# Refining a Nanobody Against a *Campylobacter concisus* Protein, One Variant at a Time

## The starting design and how it sits

The target is a putative quinol monooxygenase from *Campylobacter concisus*. The binder is a nanobody, a single antibody domain that reaches its target mainly through three loops, CDR1, CDR2 and CDR3. Both the structures and the outcomes described here are computed, not measured, so whether any of these designs really binds is unknown.

Target sequence: MFKKLFLLAVLTTFAFGAEAKVSLHELLSTPNNKTLLKQLGREKILSSKSEPGTQAIFFASAKSKPELFYVLEFYEDEAVYKKHISSAHFKKFASSSAEILASKKAIGLKKGLRFLKI

Starting nanobody sequence: QVQLVESGGGSVQAGGSLRLSCAASGNTFRIIFMGWFRQGPGKEREGVASILTESGITYYTDSVKGRFTISQDNAKNTIYLQMNSLKPEDTAMYFCAGAAYDSDSDEPFFGEFYWGRGTQVTVSS

The predicted pose of the binder on its target:
Amino acid sequence: MFKKLFLLAVLTTFAFGAEAKVSLHELLSTPNNKTLLKQLGREKILSSKSEPGTQAIFFASAKSKPELFYVLEFYEDEAVYKKHISSAHFKKFASSSAEILASKKAIGLKKGLRFLKI
Amino acid sequence: QVQLVESGGGSVQAGGSLRLSCAASGNTFRIIFMGWFRQGPGKEREGVASILTESGITYYTDSVKGRFTISQDNAKNTIYLQMNSLKPEDTAMYFCAGAAYDSDSDEPFFGEFYWGRGTQVTVSS
């Protein structure tokens, strides 16, 4: 009966590194708005630099399609990620970018992807 | 311009192991991120493992922790994915991805993102 509890404890020790969170988003700007999206991305990165546990944010364009951007975000754990998405600067980026994005796709999020219509 | 060249995919039985390689080549771009992503049948592409190449910090998706290990050889701009205890659910096209800092920019905010062509991994029960 109690041997199953031992196995569960052993399995949880194999989850080393389970706390780190990586987020990748694919953002497609509407025509003529790629420069504004770059500006919003710069502001997002600068506002995020002081956040404890936000390890890296990288904003990159796809070579063959300059309106297509990738945003890579690296967080120490899920709690840091949740704190980031609750922040005022995140909400400003989310609302401002929504006005100039044709689509937004989350890649590698644990609980699914969101698609925006073009 | 950066190019990503993948190798090491193939077919194995459940419980087996495979090692994937991804070499990044190109001009003077500074690579700051490399990672593995996968897309299984009828599924959307998901992250598997990644590394911040300058700090060495690694990240894993929950379903592969303890079974997969990402590593790097910075001198060769190459990452590896050691995949142990493979399961049928690991069957996917595995893509290498990389992000490179533009050498023409003073700021690390804007770079280029690259995908490899993918290598198939098939795990039979």

Residues are numbered sequentially along each chain shown, not by an antibody numbering scheme.

In the starting model, the nanobody lies against a greasy face of the target, built largely from strands. Target residues Leu24, Phe58, Phe59, Tyr70, Leu72 and Phe74 supply much of that surface, while Lys38, Arg42 and Lys63 bring positive charge to its edges. From CDR1, binder Ile32 meets target Phe58, and binder Phe33 meets target Leu72 and Phe74. From CDR2, binder Leu52 and Tyr59 cover target Phe74, with Tyr59 also reaching Ala20 and Val22. CDR3 does the most: its Phe109, Phe110 and Phe113 spread over the target, and the backbones of Gly111 and Phe113 hydrogen-bond with the backbones of target Phe59 and Ser61.

Each variant below changes one or two residues of the best design so far. Try to guess each outcome from the mutation before reading on.

## 1. p.Phe33Ile

This variant carries one CDR1 mutation, p.Phe33Ile. It is predicted to bind much more weakly, so the starting design remains the best design so far. The original binder Phe33 rests on target Leu72 and Phe74. With isoleucine, the model no longer settles on a reliable placement for the residue. Isoleucine is greasy too, but it is smaller and has no ring, which probably leaves this patch poorly filled.

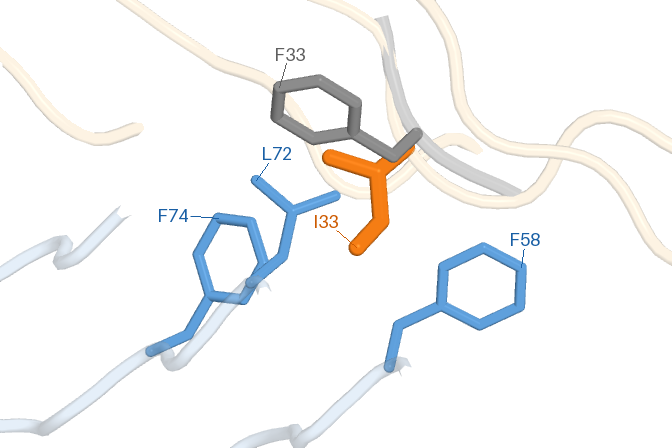
p.Phe33Ile near target Phe58, Leu72 and Phe74, with the old side chain gray, the new one orange and the target's residues blue; the variant is laid onto the earlier design's pose. Here and below, any dashes link polar atoms that lie close in one sampled model; a bond that most other predictions lack is treated as absent in the text.

## 2. p.Phe33Met with p.Phe110Tyr

Here p.Phe33Met in CDR1 is paired with p.Phe110Tyr in CDR3. Together they are expected to reduce affinity, and the variant is set aside. Binder Met33 still covers target Leu72 and Phe74, just as phenylalanine did. Binder Tyr110 keeps its contacts with target Lys38 and Phe59 but loses the one with Arg42. Tyrosine adds a polar hydroxyl to a mostly greasy contact, which may be unhelpful, though the pairing hides how much each mutation contributes.

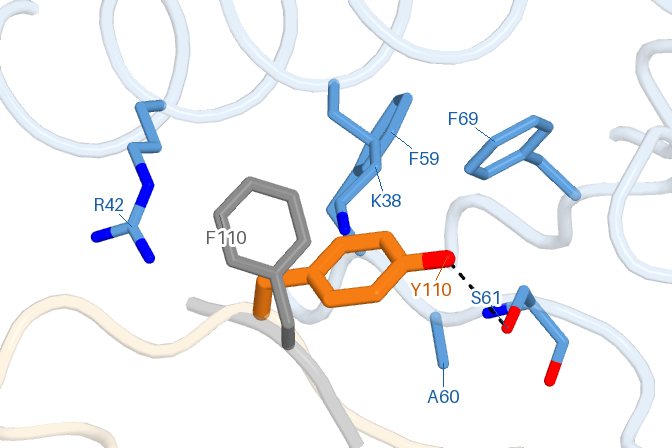
p.Phe110Tyr among target Lys38, Arg42, Phe59, Ala60, Ser61 and Phe69.

## 3. p.Glu112Met

The single mutation p.Glu112Met sits in CDR3, near the target's Lys63. Predicted affinity stays about the same, and the starting design is kept. Binder Glu112 touches target Ala60, Ser61 and Lys63 only lightly in the model compared here, while Met112 rests more firmly on Ser61 and Lys63. The whole pose also shifts. Perhaps the extra greasy contact makes up for the lost negative charge beside a lysine.

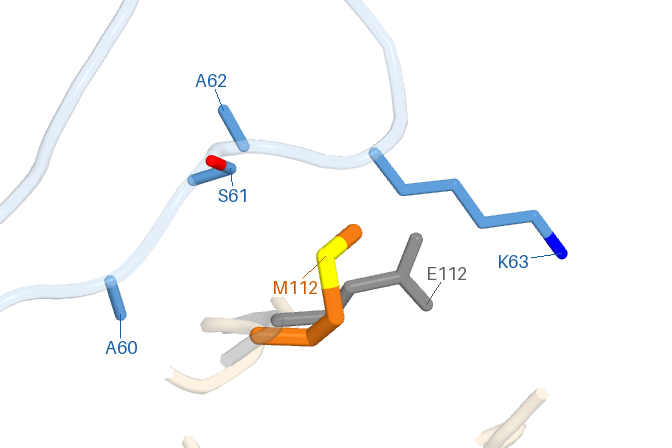
p.Glu112Met beside target Ala60, Ser61, Ala62 and Lys63.

## 4. p.Phe33Trp with p.Phe113Leu

This variant combines p.Phe33Trp in CDR1 with p.Phe113Leu in CDR3. It is predicted to bind more weakly and is not carried forward. Binder Trp33 holds the same target residues as before, Leu72 and Phe74. Binder Leu113 keeps its backbone hydrogen bond with target Ser61 and its contact with Tyr70, but it gives up Leu24 and Leu72. The smaller side chain probably covers less of the greasy surface, yet this pair alone cannot show whether position 113 accounts for the whole loss.

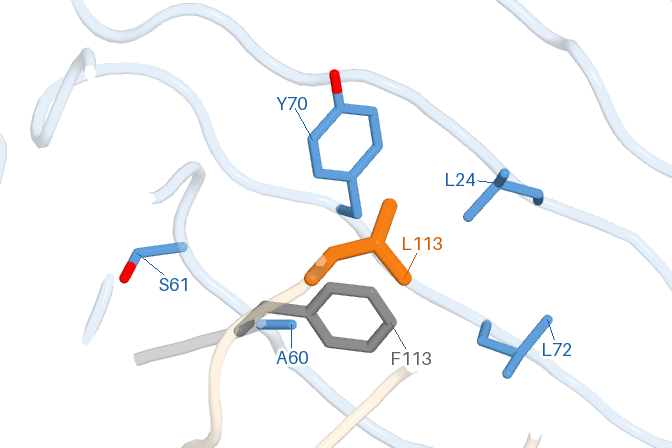
p.Phe113Leu facing target Leu24, Ala60, Ser61, Tyr70 and Leu72.

## 5. p.Ala99Asn with p.Phe110Arg

Both mutations, p.Ala99Asn and p.Phe110Arg, fall in CDR3. A drop in affinity is expected, leaving the best design so far as it was. Binder Ala99 had rested on target Phe58, but Asn99 makes only slight contact there. Binder Phe110 had covered target Lys38, Arg42 and Phe59, whereas Arg110 finds no lasting partner. Placing a positive charge near two others is a likely handicap, although the asparagine may also contribute.

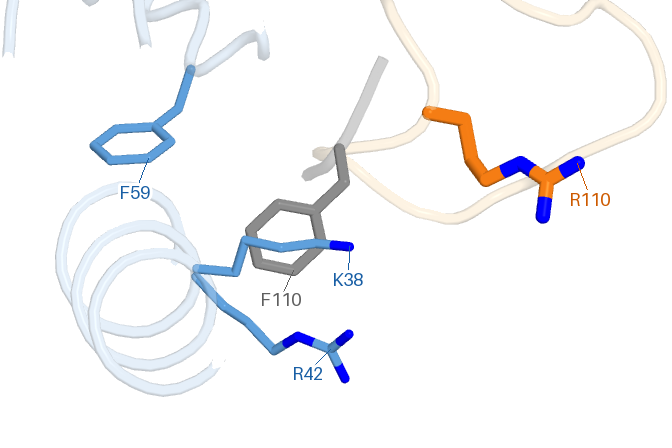
p.Phe110Arg close to target Lys38, Arg42 and Phe59.

## 6. p.Leu52Phe with p.Tyr59Phe

Two CDR2 residues change here, through p.Leu52Phe and p.Tyr59Phe. Affinity is predicted to be essentially unchanged, so the starting design still stands. Binder Phe52 extends from target Phe74 to Val22 and Leu72 as well. Binder Phe59 keeps Ala20, Val22 and Phe74 and adds Leu109 and Gly112. These extra contacts come with a shifted pose and no predicted gain, a reminder that a longer contact list need not mean a better design.

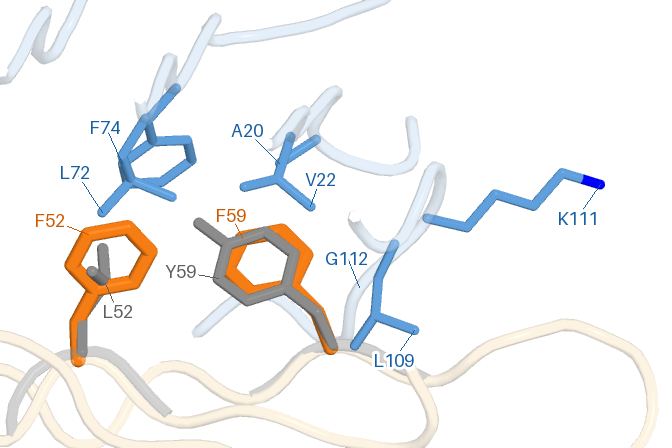
p.Leu52Phe and p.Tyr59Phe near target Ala20, Val22, Leu72, Phe74, Leu109, Lys111 and Gly112, with the old binder laid onto the new pose.

## 7. p.Phe33Arg

This variant returns to CDR1 with p.Phe33Arg alone. It is expected to reduce affinity severely, and the starting design is retained. Where binder Phe33 covered target Leu72 and Phe74, the model finds no dependable placement for Arg33. A charged side chain is a poor match for two greasy residues, which plausibly explains the result.

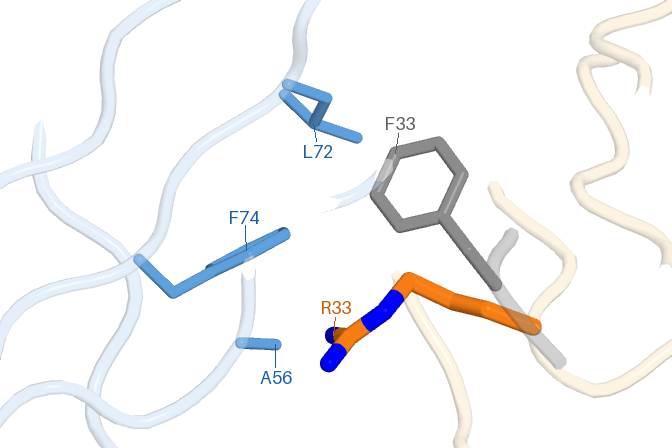
p.Phe33Arg by target Ala56, Leu72 and Phe74.

## 8. p.Glu107Asp with p.Phe113Leu

The CDR3 mutations p.Glu107Asp and p.Phe113Leu are made together. The variant is predicted to bind more weakly and is dropped. Binder Glu107 had no steady partner, while Asp107 forms a salt bridge with target Arg42. Binder Leu113 keeps its contacts with target Leu24 and Tyr70 but loses Leu72 and the backbone hydrogen bond with Ser61. Framework residue Trp115 of the binder also lets go of target Tyr70. The new salt bridge evidently does not offset the rest, though the pair does not reveal what p.Glu107Asp would do alone.

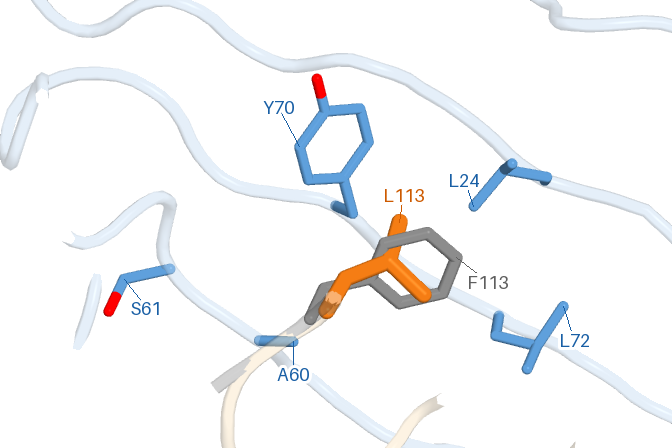
p.Phe113Leu, from the variant that also carries p.Glu107Asp, with target Leu24, Ala60, Ser61, Tyr70 and Leu72.

## 9. p.Phe113Leu

Now p.Phe113Leu is tested in CDR3 by itself. Weaker binding is predicted again, and phenylalanine stays. Binder Leu113 retains target Tyr70 and the backbone hydrogen bond with Ser61, but not Leu24 or Leu72. The pose shifts, and neighboring binder Phe109 loses target Arg42 and Leu46. With no second mutation to blame, the change itself appears unfavorable, probably because leucine is smaller and lacks the aromatic ring.

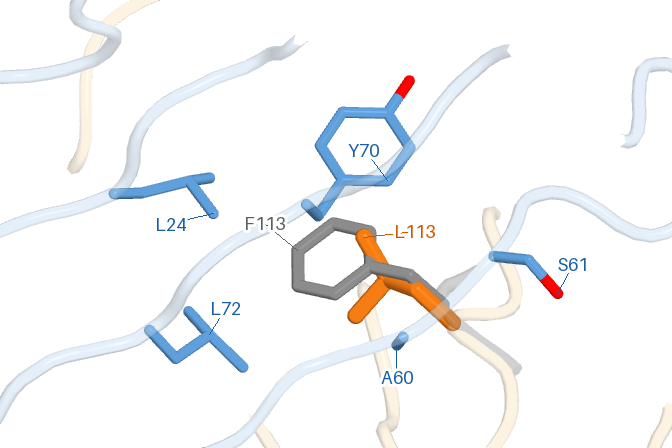
p.Phe113Leu as a single mutation, with target Leu24, Ala60, Ser61, Tyr70 and Leu72.

## 10. p.Ile57Arg with p.Phe110Leu

This variant joins p.Ile57Arg in CDR2 to p.Phe110Leu in CDR3. It is predicted to bind much more tightly, and with both mutations it becomes the best design so far. Binder Ile57 had no steady contact, whereas Arg57 lies against target Gln55. Binder Leu110 gives up target Arg42 but keeps Lys38 and Phe59 and gains Ala60 and Phe69. A polar side chain beside glutamine and a greasy one among greasy neighbors both make chemical sense. The pose shifts too, and the gain cannot be divided between the two.

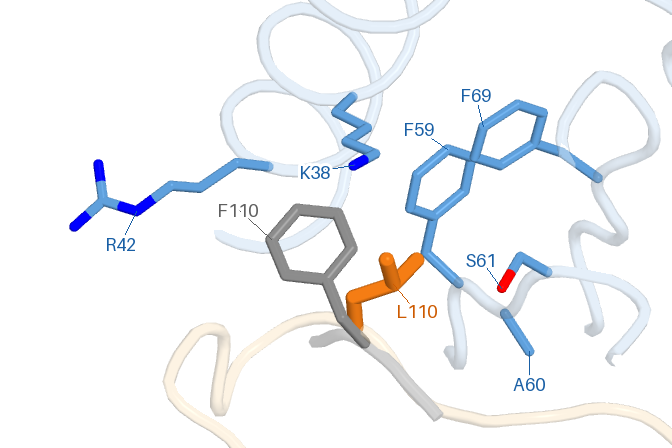
p.Phe110Leu amid target Lys38, Arg42, Phe59, Ala60, Ser61 and Phe69.

## 11. p.Glu112Asp

Position 112 in CDR3 is revisited with p.Glu112Asp. The change is expected to make little difference to affinity, so the design with Arg57 and Leu110 is kept. Binder Glu112 now forms a salt bridge with target Lys63, and Asp112 forms one as well. Both side chains are negative, which likely explains why they are interchangeable here.

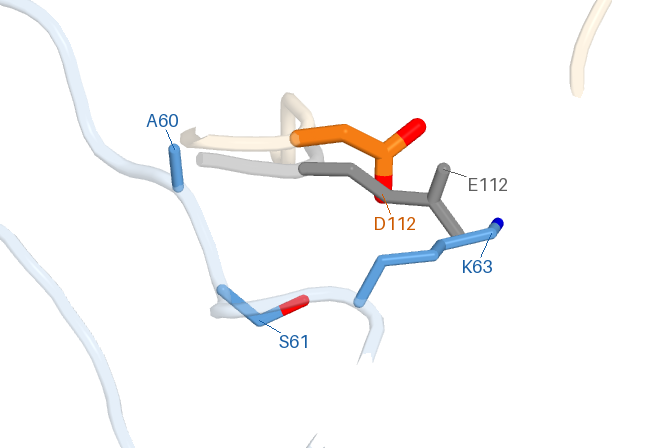
p.Glu112Asp next to target Ala60, Ser61 and Lys63.

## 12. p.Ile32Val

A small CDR1 mutation, p.Ile32Val, trims one greasy side chain to a slightly smaller one. It is expected to enhance affinity, and Val32 joins Arg57 and Leu110 in the best design so far. Binder Ile32 rested on target Phe58, and so does Val32. The listed contacts therefore do not explain the improvement.

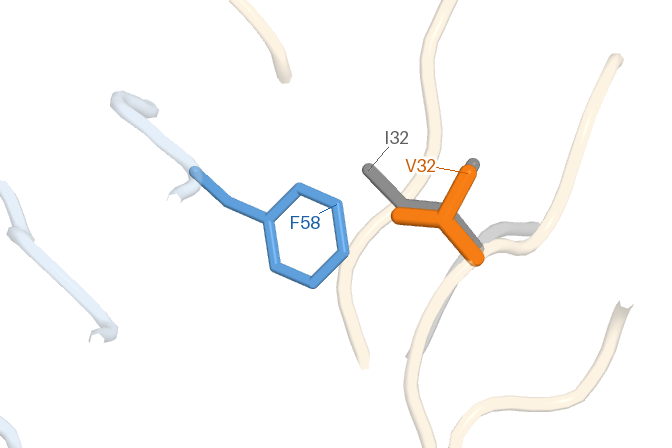
p.Ile32Val against target Phe58.

## 13. p.Val32Ile with p.Arg57Asn

This variant restores isoleucine through p.Val32Ile and changes CDR2 through p.Arg57Asn. Binding is predicted to weaken, so Val32 and Arg57 both remain. Binder residue 32 touches target Phe58 either way. Binder Arg57 hydrogen-bonds to target Gln55 and lies along Lys117, despite their like charges. Asn57 only grazes Phe115, Leu116 and Lys117. Its shorter side chain probably reaches less well, but the reversal at position 32 may account for part of the loss.

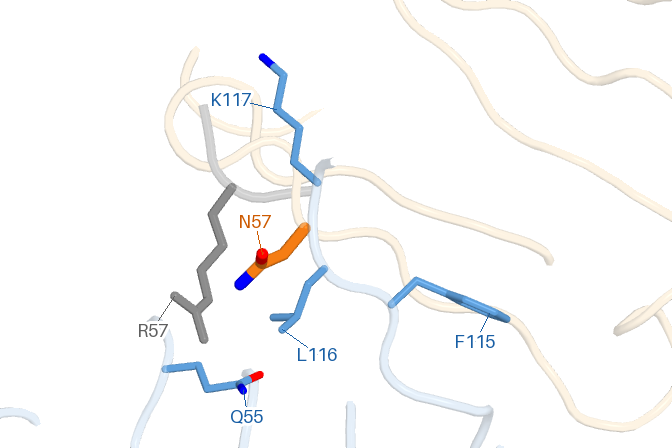
p.Arg57Asn near target Gln55, Phe115, Leu116 and Lys117.

## 14. p.Glu112Asp

The mutation p.Glu112Asp is tried again in CDR3, this time alongside Val32. Once more, no real change in affinity is predicted, and glutamate stays. Binder Glu112 and Asp112 each contact target Lys63 and form a salt bridge with it. The preserved negative charge again offers a likely reason.

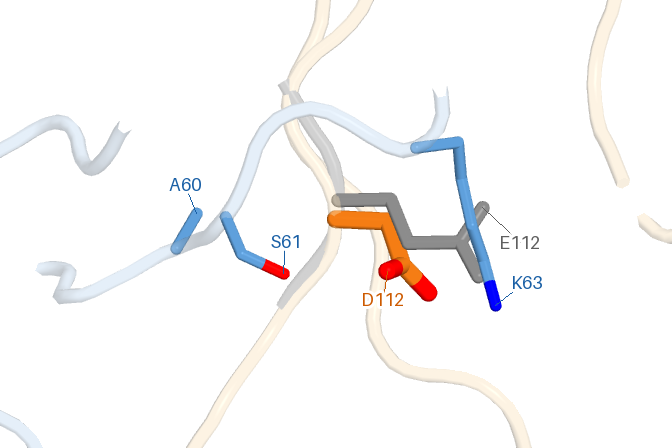
p.Glu112Asp, in the design carrying Val32, with target Ala60, Ser61 and Lys63.

## 15. p.Tyr59Phe with p.Tyr101Ala

Here p.Tyr59Phe in CDR2 accompanies p.Tyr101Ala in CDR3. The pair is predicted to bind far more weakly and is not kept. Binder Phe59 still covers target Ala20, Val22 and Phe74 but loses tyrosine's hydrogen bond to Gln55. Binder Tyr101 had rested on target Phe58 and hydrogen-bonded to the backbone of Phe59, while Ala101 has no steady contact. Alanine is too small to replace tyrosine's ring and hydroxyl, a probable cause, although the two mutations are not separated.

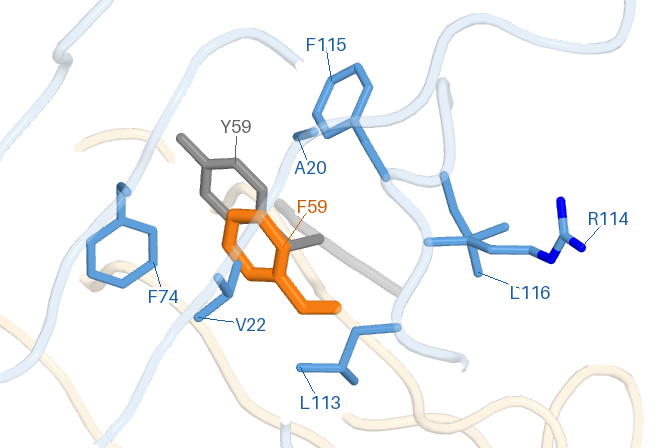
p.Tyr59Phe with target Ala20, Val22, Phe74, Leu113, Arg114, Phe115 and Leu116.

## The best design overall

The best design overall carries p.Ile32Val, p.Ile57Arg and p.Phe110Leu, and it is predicted to bind much more tightly than the starting nanobody.

Final nanobody sequence: QVQLVESGGGSVQAGGSLRLSCAASGNTFRIVFMGWFRQGPGKEREGVASILTESGRTYYTDSVKGRFTISQDNAKNTIYLQMNSLKPEDTAMYFCAGAAYDSDSDEPFLGEFYWGRGTQVTVSS

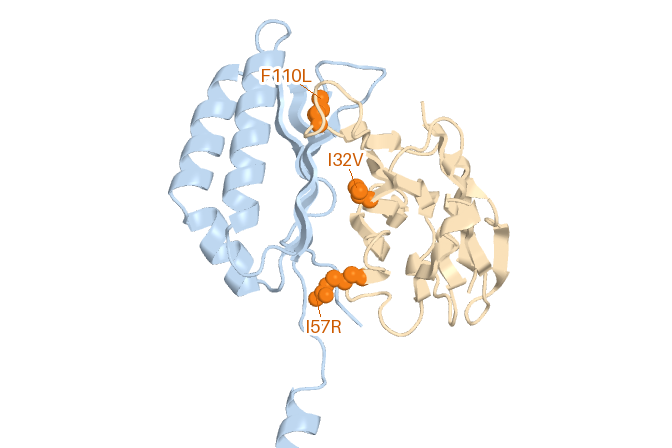
The whole final complex, with the target pale blue, the binder pale orange, and the side chains at positions 32, 57 and 110 that differ from the start shown as orange spheres.

## What this target wants from a binder

The predictions favor a binder that covers the target's greasy strands with well-matched greasy side chains and saves its polar groups for partners at the edges.

Position 33 calls for phenylalanine, over target Phe58, Leu72 and Phe74. Isoleucine and arginine there are each predicted to be very costly. Methionine and tryptophan appear only in weaker pairs, so their own effects remain open. Position 113 also favors phenylalanine, since leucine weakens predicted binding even when tested alone.

At position 110, leucine belongs to the most improved pair, while tyrosine and arginine appear in weaker ones. This points toward a greasy side chain without added polarity or charge, though no variant isolates the position. Position 32 favors valine, slightly trimmed from isoleucine, for reasons the contacts leave unclear.

Arginine at position 57 looks useful for reaching target Gln55, but its share of the predicted gain is also unproven. Tyrosine at position 101 is worth keeping for its contacts with target Phe58 and Phe59, with the caution that its loss was tested only alongside p.Tyr59Phe. Positions 52 and 59 accept phenylalanine together without a predicted penalty in the starting design.

Position 112 is tolerant: glutamate and aspartate both pair with target Lys63, and methionine did about as well in the starting design. The things to avoid are charge against the greasy center, smaller side chains in place of the phenylalanines at positions 33 and 113, and the assumption that every added contact improves predicted affinity.